# Mutating a minibinder against a Clostridium flavodoxin family protein

The target was a flavodoxin family protein from Clostridium.

Target sequence: MYKIFAYVGSYRGNNSYSIQLTKELVKNLNDLLNLDIEFKLYTPDNLKINDCVGCASCFLSGKCSRNDEFEEVKNEILESDIIIFSSPVYFHQVSGAMKTFIDRISYWAHTLELRGKIGVSINVSDTNGNKFVEEYLDKVMSTLGMVVLKNISIQTSNIGNKVAFSSIIRVLSNQIVNSINNKDFHISSIQEIYFQNMKVSINNKSNDEYEKIYWKKNKLFEYDTFSDLFNDSCKINSNEVLCRLNN

Starting minibinder: QGFSEENILAFARKVLALVMEIDGTEDEEPTEENWQLVYNAVKEDAAAVAAGEGDDDDAKALRKPPQ

All structures and outcomes here were computed, and none was checked by experiment.

## Val19 to Met and Asp23 to Asn

Changing Val19 to Met and Asp23 to Asn in the binder's first helix was predicted to be severely damaging. Val19 had rested against the target's Ile168 and Val171, while Asp23 formed a salt bridge with target Lys150 and a hydrogen bond to Gln175. The variant had no reliable bound structure. Crowding by methionine or loss of the charge could have been responsible.

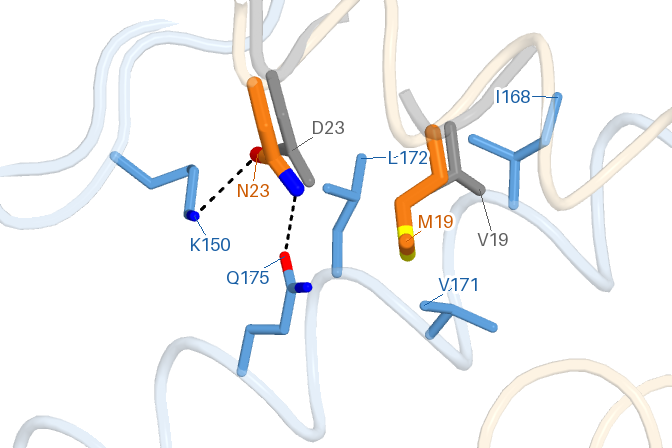
Val19 to Met and Asp23 to Asn near target Lys150, Ile168, Val171 and Gln175, with old side chains gray, new ones orange and target residues blue. Here and below, any dashes link polar atoms that lie close in one sampled model; the text counts only contacts that most of the models share.

## Lys14 to Tyr

Lys14 to Tyr, also in helix 1, was expected to enhance affinity. The lysine had made no lasting contact, whereas tyrosine brushed the target's Asn158 to Asn161 stretch and Ala164, perhaps giving that surface a broader cover. Binder Asp45 gained a hydrogen bond to target Ser166, although binder Phe11 left Asn161. This variant became the parent.

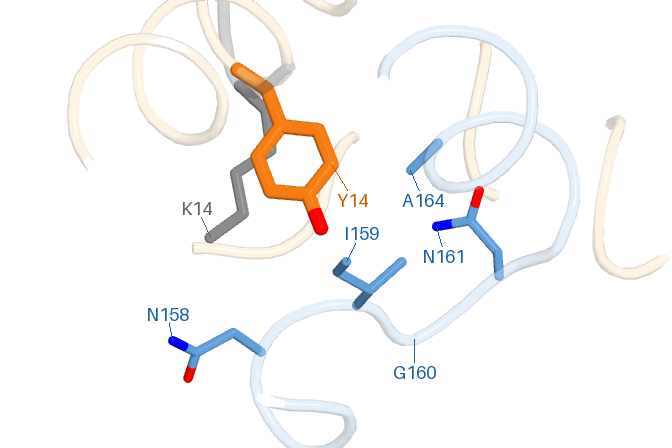
Lys14 to Tyr beside target Asn158, Ile159, Gly160, Asn161 and Ala164.

## Asp45 to Glu and Ala48 to Arg

In helix 2, Asp45 to Glu with Ala48 to Arg was predicted to be advantageous. Glu45 lay against the target's Val163 and Ser166, giving up aspartate's hydrogen bonds to Ser166 and Ser167 and its salt bridge with Arg170. Position 48 made no steady contact either way. Binder Phe11 regained target Asn161 and binder Val15 reached Ala164, so better seating of helix 1 may have outweighed the losses. Both mutations were carried forward.

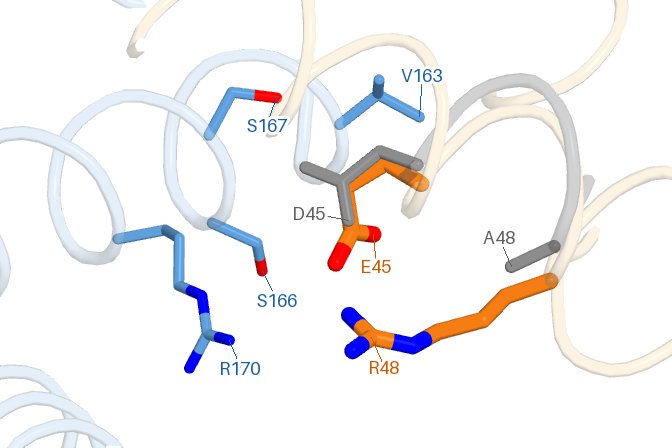
Asp45 to Glu and Ala48 to Arg, with target Val163, Ser166, Ser167 and Arg170.

## Ala59 to Glu

Ala59 to Glu, in helix 3, was predicted to be tolerated. Neither side chain engaged the target, which probably explained the indifference. The parent stayed.

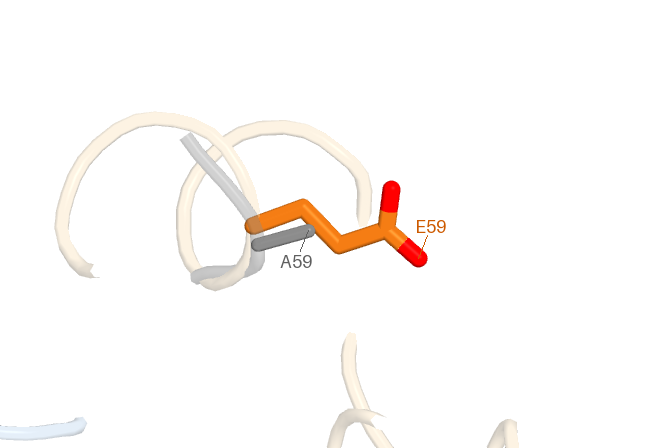
Ala59 to Glu, with no target residue near enough to draw.

## Asn34 to Leu

Expected affinity hardly moved when Asn34 in helix 2 became Leu. A hydrogen bond to the target's Gln175 gave way to glancing contact with Val171 and Gln175, and binder Glu33 lost its hydrogen bond to Asn178. Those bonds appeared dispensable, but the mutation was not adopted here.

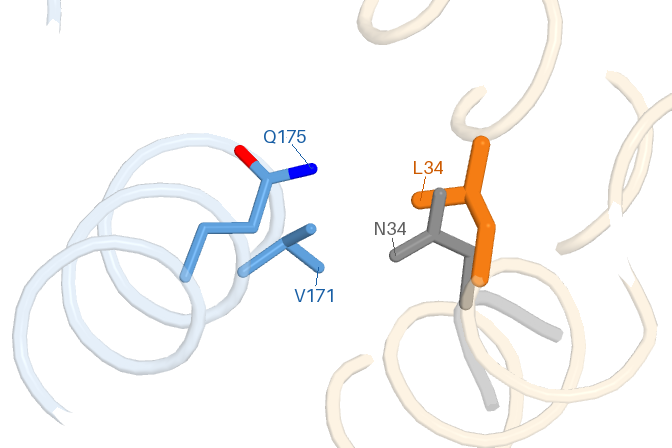
Asn34 to Leu near target Val171 and Gln175.

## Leu18 to Phe, Glu44 to Arg, Asp58 to Glu and Ala61 to Gly

Combining Leu18 to Phe, Glu44 to Arg, Asp58 to Glu and Ala61 to Gly was expected to reduce affinity sharply. The binder shifted. Phe18 reached beyond the target's Ile168 to Ile154, Asn158 and Ile159, but binder Ile22 lost Ile154. Arg44 put a positive charge beside target Arg170, though it paired with target Asp31. In helix 3, Glu58 and Gly61 left target Val163 and Asn161. No single mutation could be blamed.

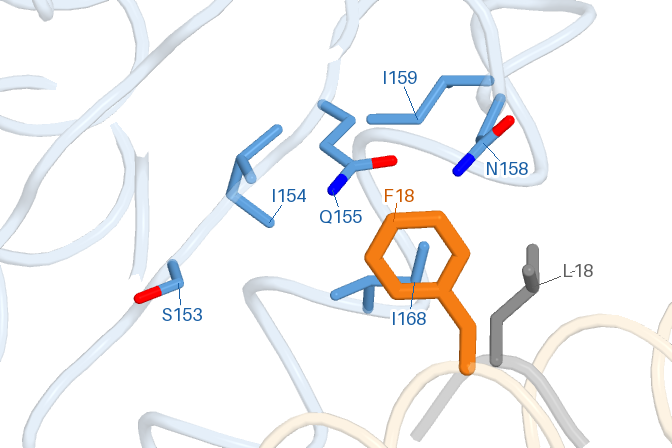
Leu18 to Phe among target Ile154, Asn158, Ile159 and Ile168.

## Ile22 to Gln

Ile22 to Gln, in helix 1, was predicted to be damaging. Isoleucine had packed against the target's Ile154 and Leu172. Glutamine kept Leu172 and hydrogen-bonded to the backbone of target Asn151, but lost Ile154, while binder Val15 and Val19 slipped off Ala164 and Ile168. A polar amide seemed a poor trade in this hydrophobic patch.

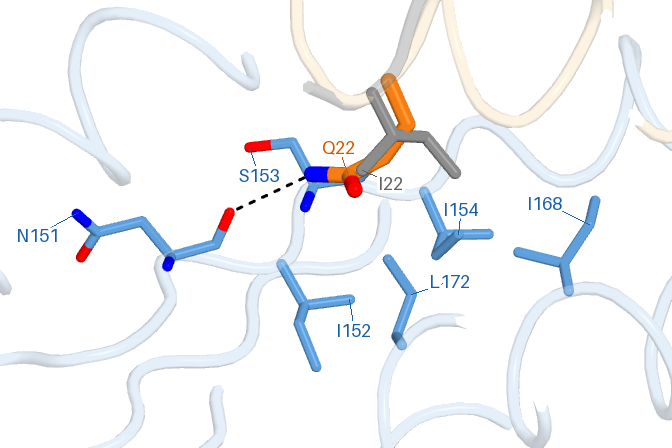
Ile22 to Gln near target Asn151, Ile154 and Leu172.

## Glu33 to Tyr

Replacing Glu33 with Tyr in helix 2 left predicted affinity about level. The ring leaned on the target's Asn178, to which glutamate had hydrogen-bonded. Either interaction apparently served, and Glu33 remained.

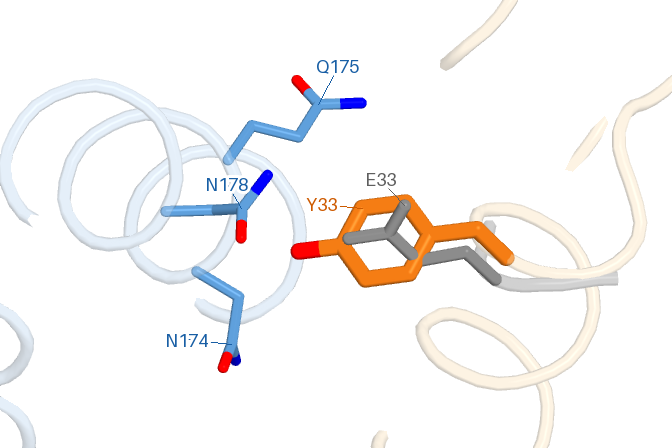
Glu33 to Tyr beside target Asn174, Gln175 and Asn178.

## Glu44 to Met

Glu44 to Met, in helix 2, was predicted to be tolerated. Methionine packed against the target's Arg170 without glutamate's salt bridge, but binder Glu45 took up that pairing, possibly compensating. The parent was unchanged.

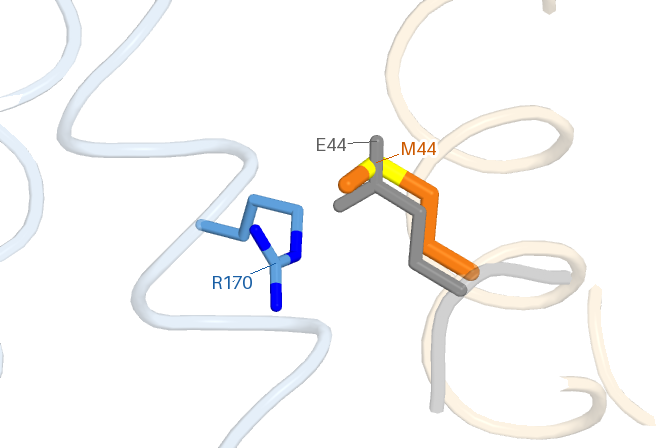
Glu44 to Met against target Arg170.

## Asn7 to Gln, Asn34 to Leu, Asp56 to Glu and Lys64 to Glu

Together, Asn7 to Gln, Asn34 to Leu, Asp56 to Glu and Lys64 to Glu were expected to enhance affinity. Only position 34 touched the target, again trading its Gln175 hydrogen bond for light contact, a change that had been neutral alone.

Binder Glu45 gained packing on target Ser167 and a salt bridge with Arg170, although binder Arg48 now sat near that same positive charge. Binder Ile22, Glu33 and Leu37 lost target Leu172, Asn178 and Val171, respectively. These mixed changes did not clearly explain the gain. All four mutations entered the parent.

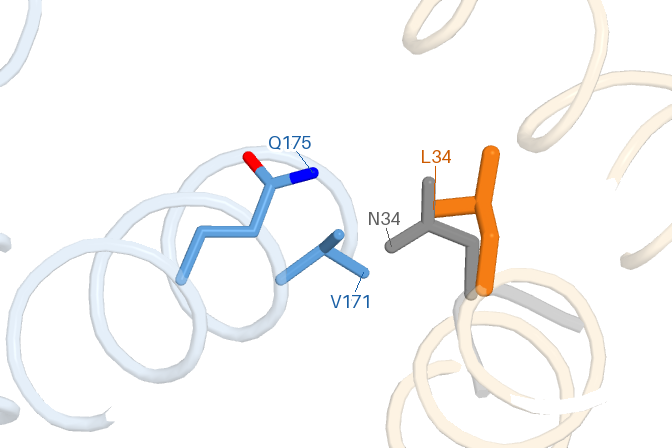
Asn34 to Leu in the combined variant, near target Val171 and Gln175.

## Asp58 to Asn

A reduction in affinity was predicted for Asp58 to Asn, in helix 3. Both side chains packed against the target's Val163, but binder Glu45 moved from Ser166 and Ser167 toward Val163, and binder Glu44 lost its packing on Arg170. Because the shape barely changed, the negative charge may have mattered, perhaps through nearby target Lys162.

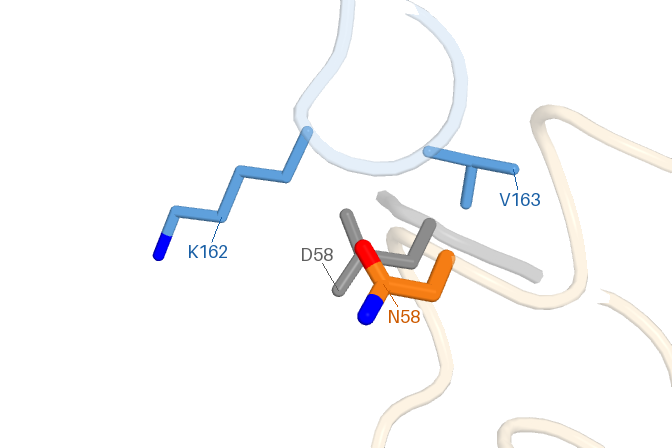
Asp58 to Asn near target Lys162 and Val163.

## Asp23 to Glu and Glu44 to Lys

The pair Asp23 to Glu and Glu44 to Lys was predicted to be tolerated. Glu23 preserved the salt bridge with the target's Lys150 and the hydrogen bond to Gln175, suggesting that either acid could reach. Lys44 still lay against target Arg170, and even this charge reversal carried no evident cost. Neither mutation was retained.

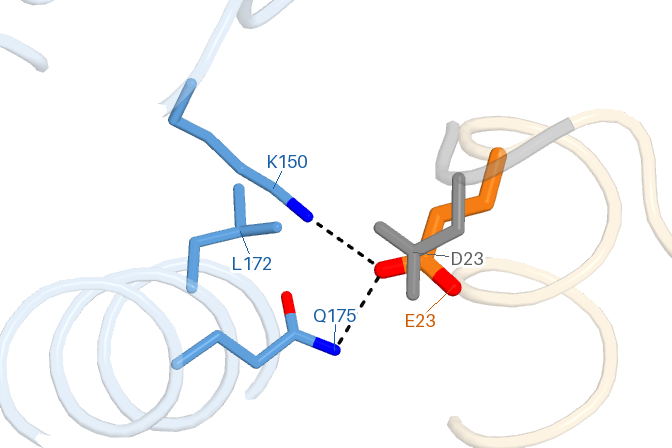
Asp23 to Glu with target Lys150, Leu172 and Gln175.

## Glu21 to Ala and Glu44 to Asp

Little change in affinity was expected from Glu21 to Ala with Glu44 to Asp. Position 21, in helix 1, lost only a faint contact with the target's Asn158. The shorter Asp44 merely grazed target Arg170, another sign that this salt bridge was optional. The parent stood.

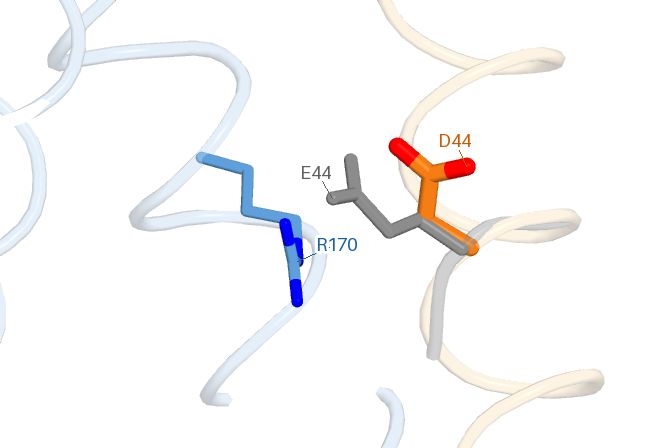
Glu44 to Asp near target Arg170.

## Phe11 to Tyr, Leu34 to Glu, Glu45 to Ala and Asp58 to Ser

The variant carrying Phe11 to Tyr, Leu34 to Glu, Glu45 to Ala and Asp58 to Ser was predicted to be damaging. In helix 1, Tyr11 kept its packing on the target's Val163 and Ala164 and hydrogen-bonded to Asn161 and the Ala164 backbone. Glu34 only skimmed target Gln175. Ala45 lost the Arg170 salt bridge, and both it and Ser58 made only weak contact. Shrinking those acids plausibly cost more than the new bonds returned, though neither change was tested alone.

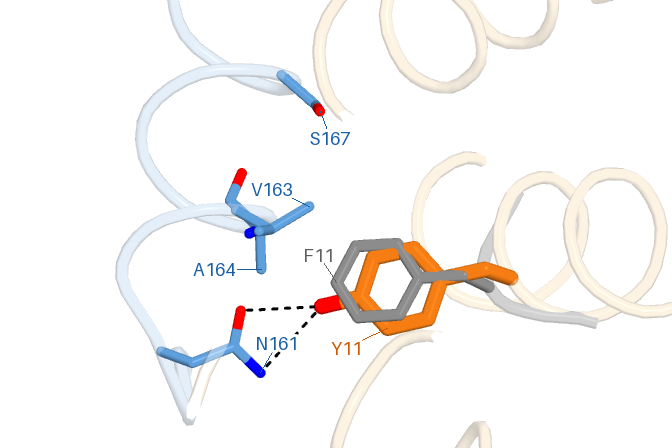
Phe11 to Tyr beside target Asn161, Val163 and Ala164.

## Phe11 to Glu, Ala41 to Gly, Glu44 to Arg and Asp55 to Asn

A large drop in affinity was expected from Phe11 to Glu, Ala41 to Gly, Glu44 to Arg and Asp55 to Asn. Glu11 hydrogen-bonded to the target's Asn161 but lost the ring's packing on Val163 and Ala164. Gly41, in helix 2, withdrew from target Arg170 and scarcely met Ser167. Arg44 faced Arg170 with a like charge, and Asn55, in a loop, lost a salt bridge with target Lys162. The binder moved, and several of these losses may have contributed.

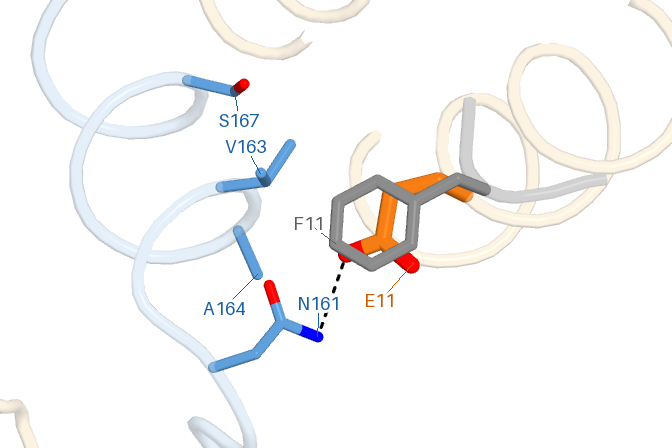
Phe11 to Glu near target Asn161, Val163 and Ala164.

## Tyr14 to Gln, Leu37 to Val, Ala41 to Lys and Glu45 to Tyr

Introducing Tyr14 to Gln, Leu37 to Val, Ala41 to Lys and Glu45 to Tyr was predicted to be severely damaging. No dependable complex emerged, so the cause remained open. Tyr14 had brushed the target's loop around Gly160, Leu37 had met target Asn174, and Ala41 and Glu45 had lain against Ser167 and Arg170. Lysine and tyrosine may have crowded that snug spot, while also making the charge less suited to Arg170.

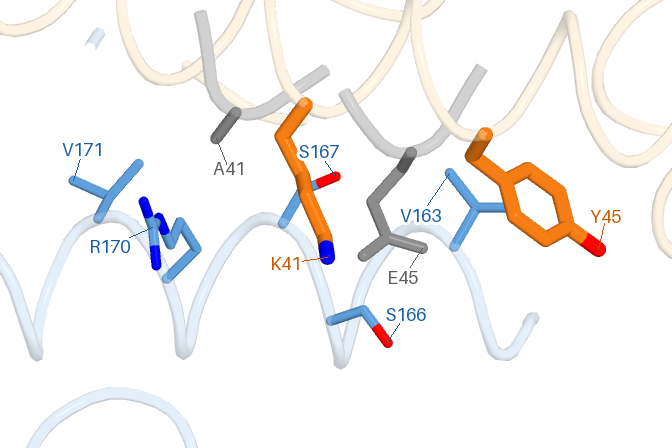
Ala41 to Lys and Glu45 to Tyr near target Ser166, Ser167 and Arg170.

## Ala61 to Leu

Ala61 to Leu, in helix 3, was expected to reduce affinity. Leucine still touched the target's Asn161, but binder Phe11 lost that residue and binder Val15 lost Ala164. The extra bulk may have nudged helix 1 away.

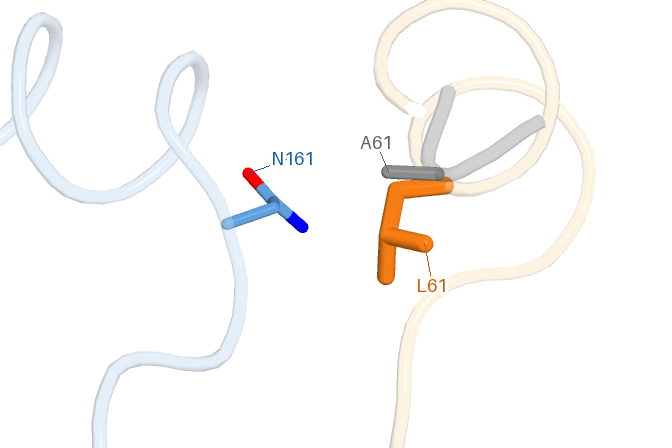
Ala61 to Leu against target Asn161.

## Leu37 to Ile

Leu37 to Ile, in helix 2, was predicted to be tolerated. Isoleucine kept the target's Asn174 and added Val171, while binder Val15 and Ala41 lost Ala164 and Ser167. Gains and losses seemed to balance, and Leu37 stayed.

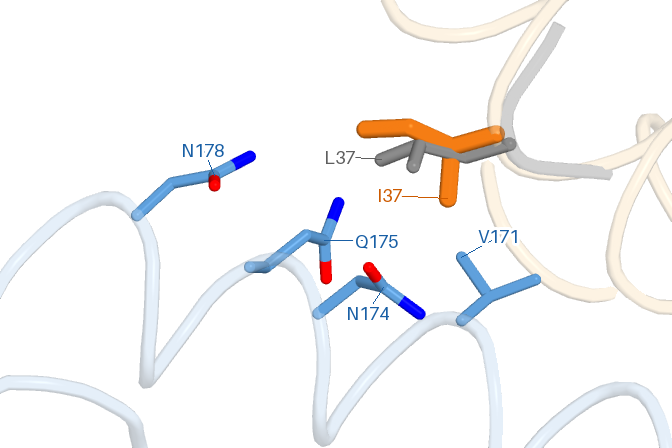
Leu37 to Ile beside target Val171 and Asn174.

## The final design and the target's preferences

The best design carried Asn7 to Gln, Lys14 to Tyr, Asn34 to Leu, Asp45 to Glu, Ala48 to Arg, Asp56 to Glu and Lys64 to Glu. It was predicted to be far more favorable than the start, with a confidently modelled interface.

Final sequence: QGFSEEQILAFARYVLALVMEIDGTEDEEPTEELWQLVYNAVKEEAARVAAGEGDEDDAKALREPPQ

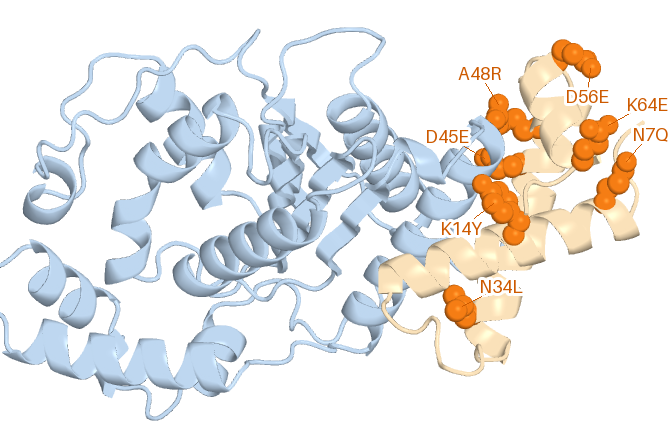
The final complex, with the target pale blue, the binder pale orange and side chains that differ from the start as orange spheres.

The predictions favored a hydrophobic face along the target's helix from Val163 to Val171 and its neighboring Ile154. Binder Phe11, Val15, Leu18, Val19, Ile22, Val38 and Leu62 supplied it, with leucine or isoleucine at 37 and tyrosine at 14 along the edges. Small alanines suited positions 41 and 61, though only 61 was changed alone.

Around that face, the best models placed binder acids near the target's positive charges: Asp or Glu at 23 for Lys150, Glu45 for Arg170, and Asp55 for Lys162, with Asp preferred to Asn at 58. Positions 33, 34, 44 and 59 were permissive, although arginine at 44 appeared only in much poorer combined variants.

The predictions argued against a polar amide at 22, added bulk at 61 and neutralizing 58. Less certainly, they disfavored removing the ring at 11, crowding 19 or 41, and losing the acids at 23, 45 or 55. New hydrogen bonds did not appear to repay lost packing.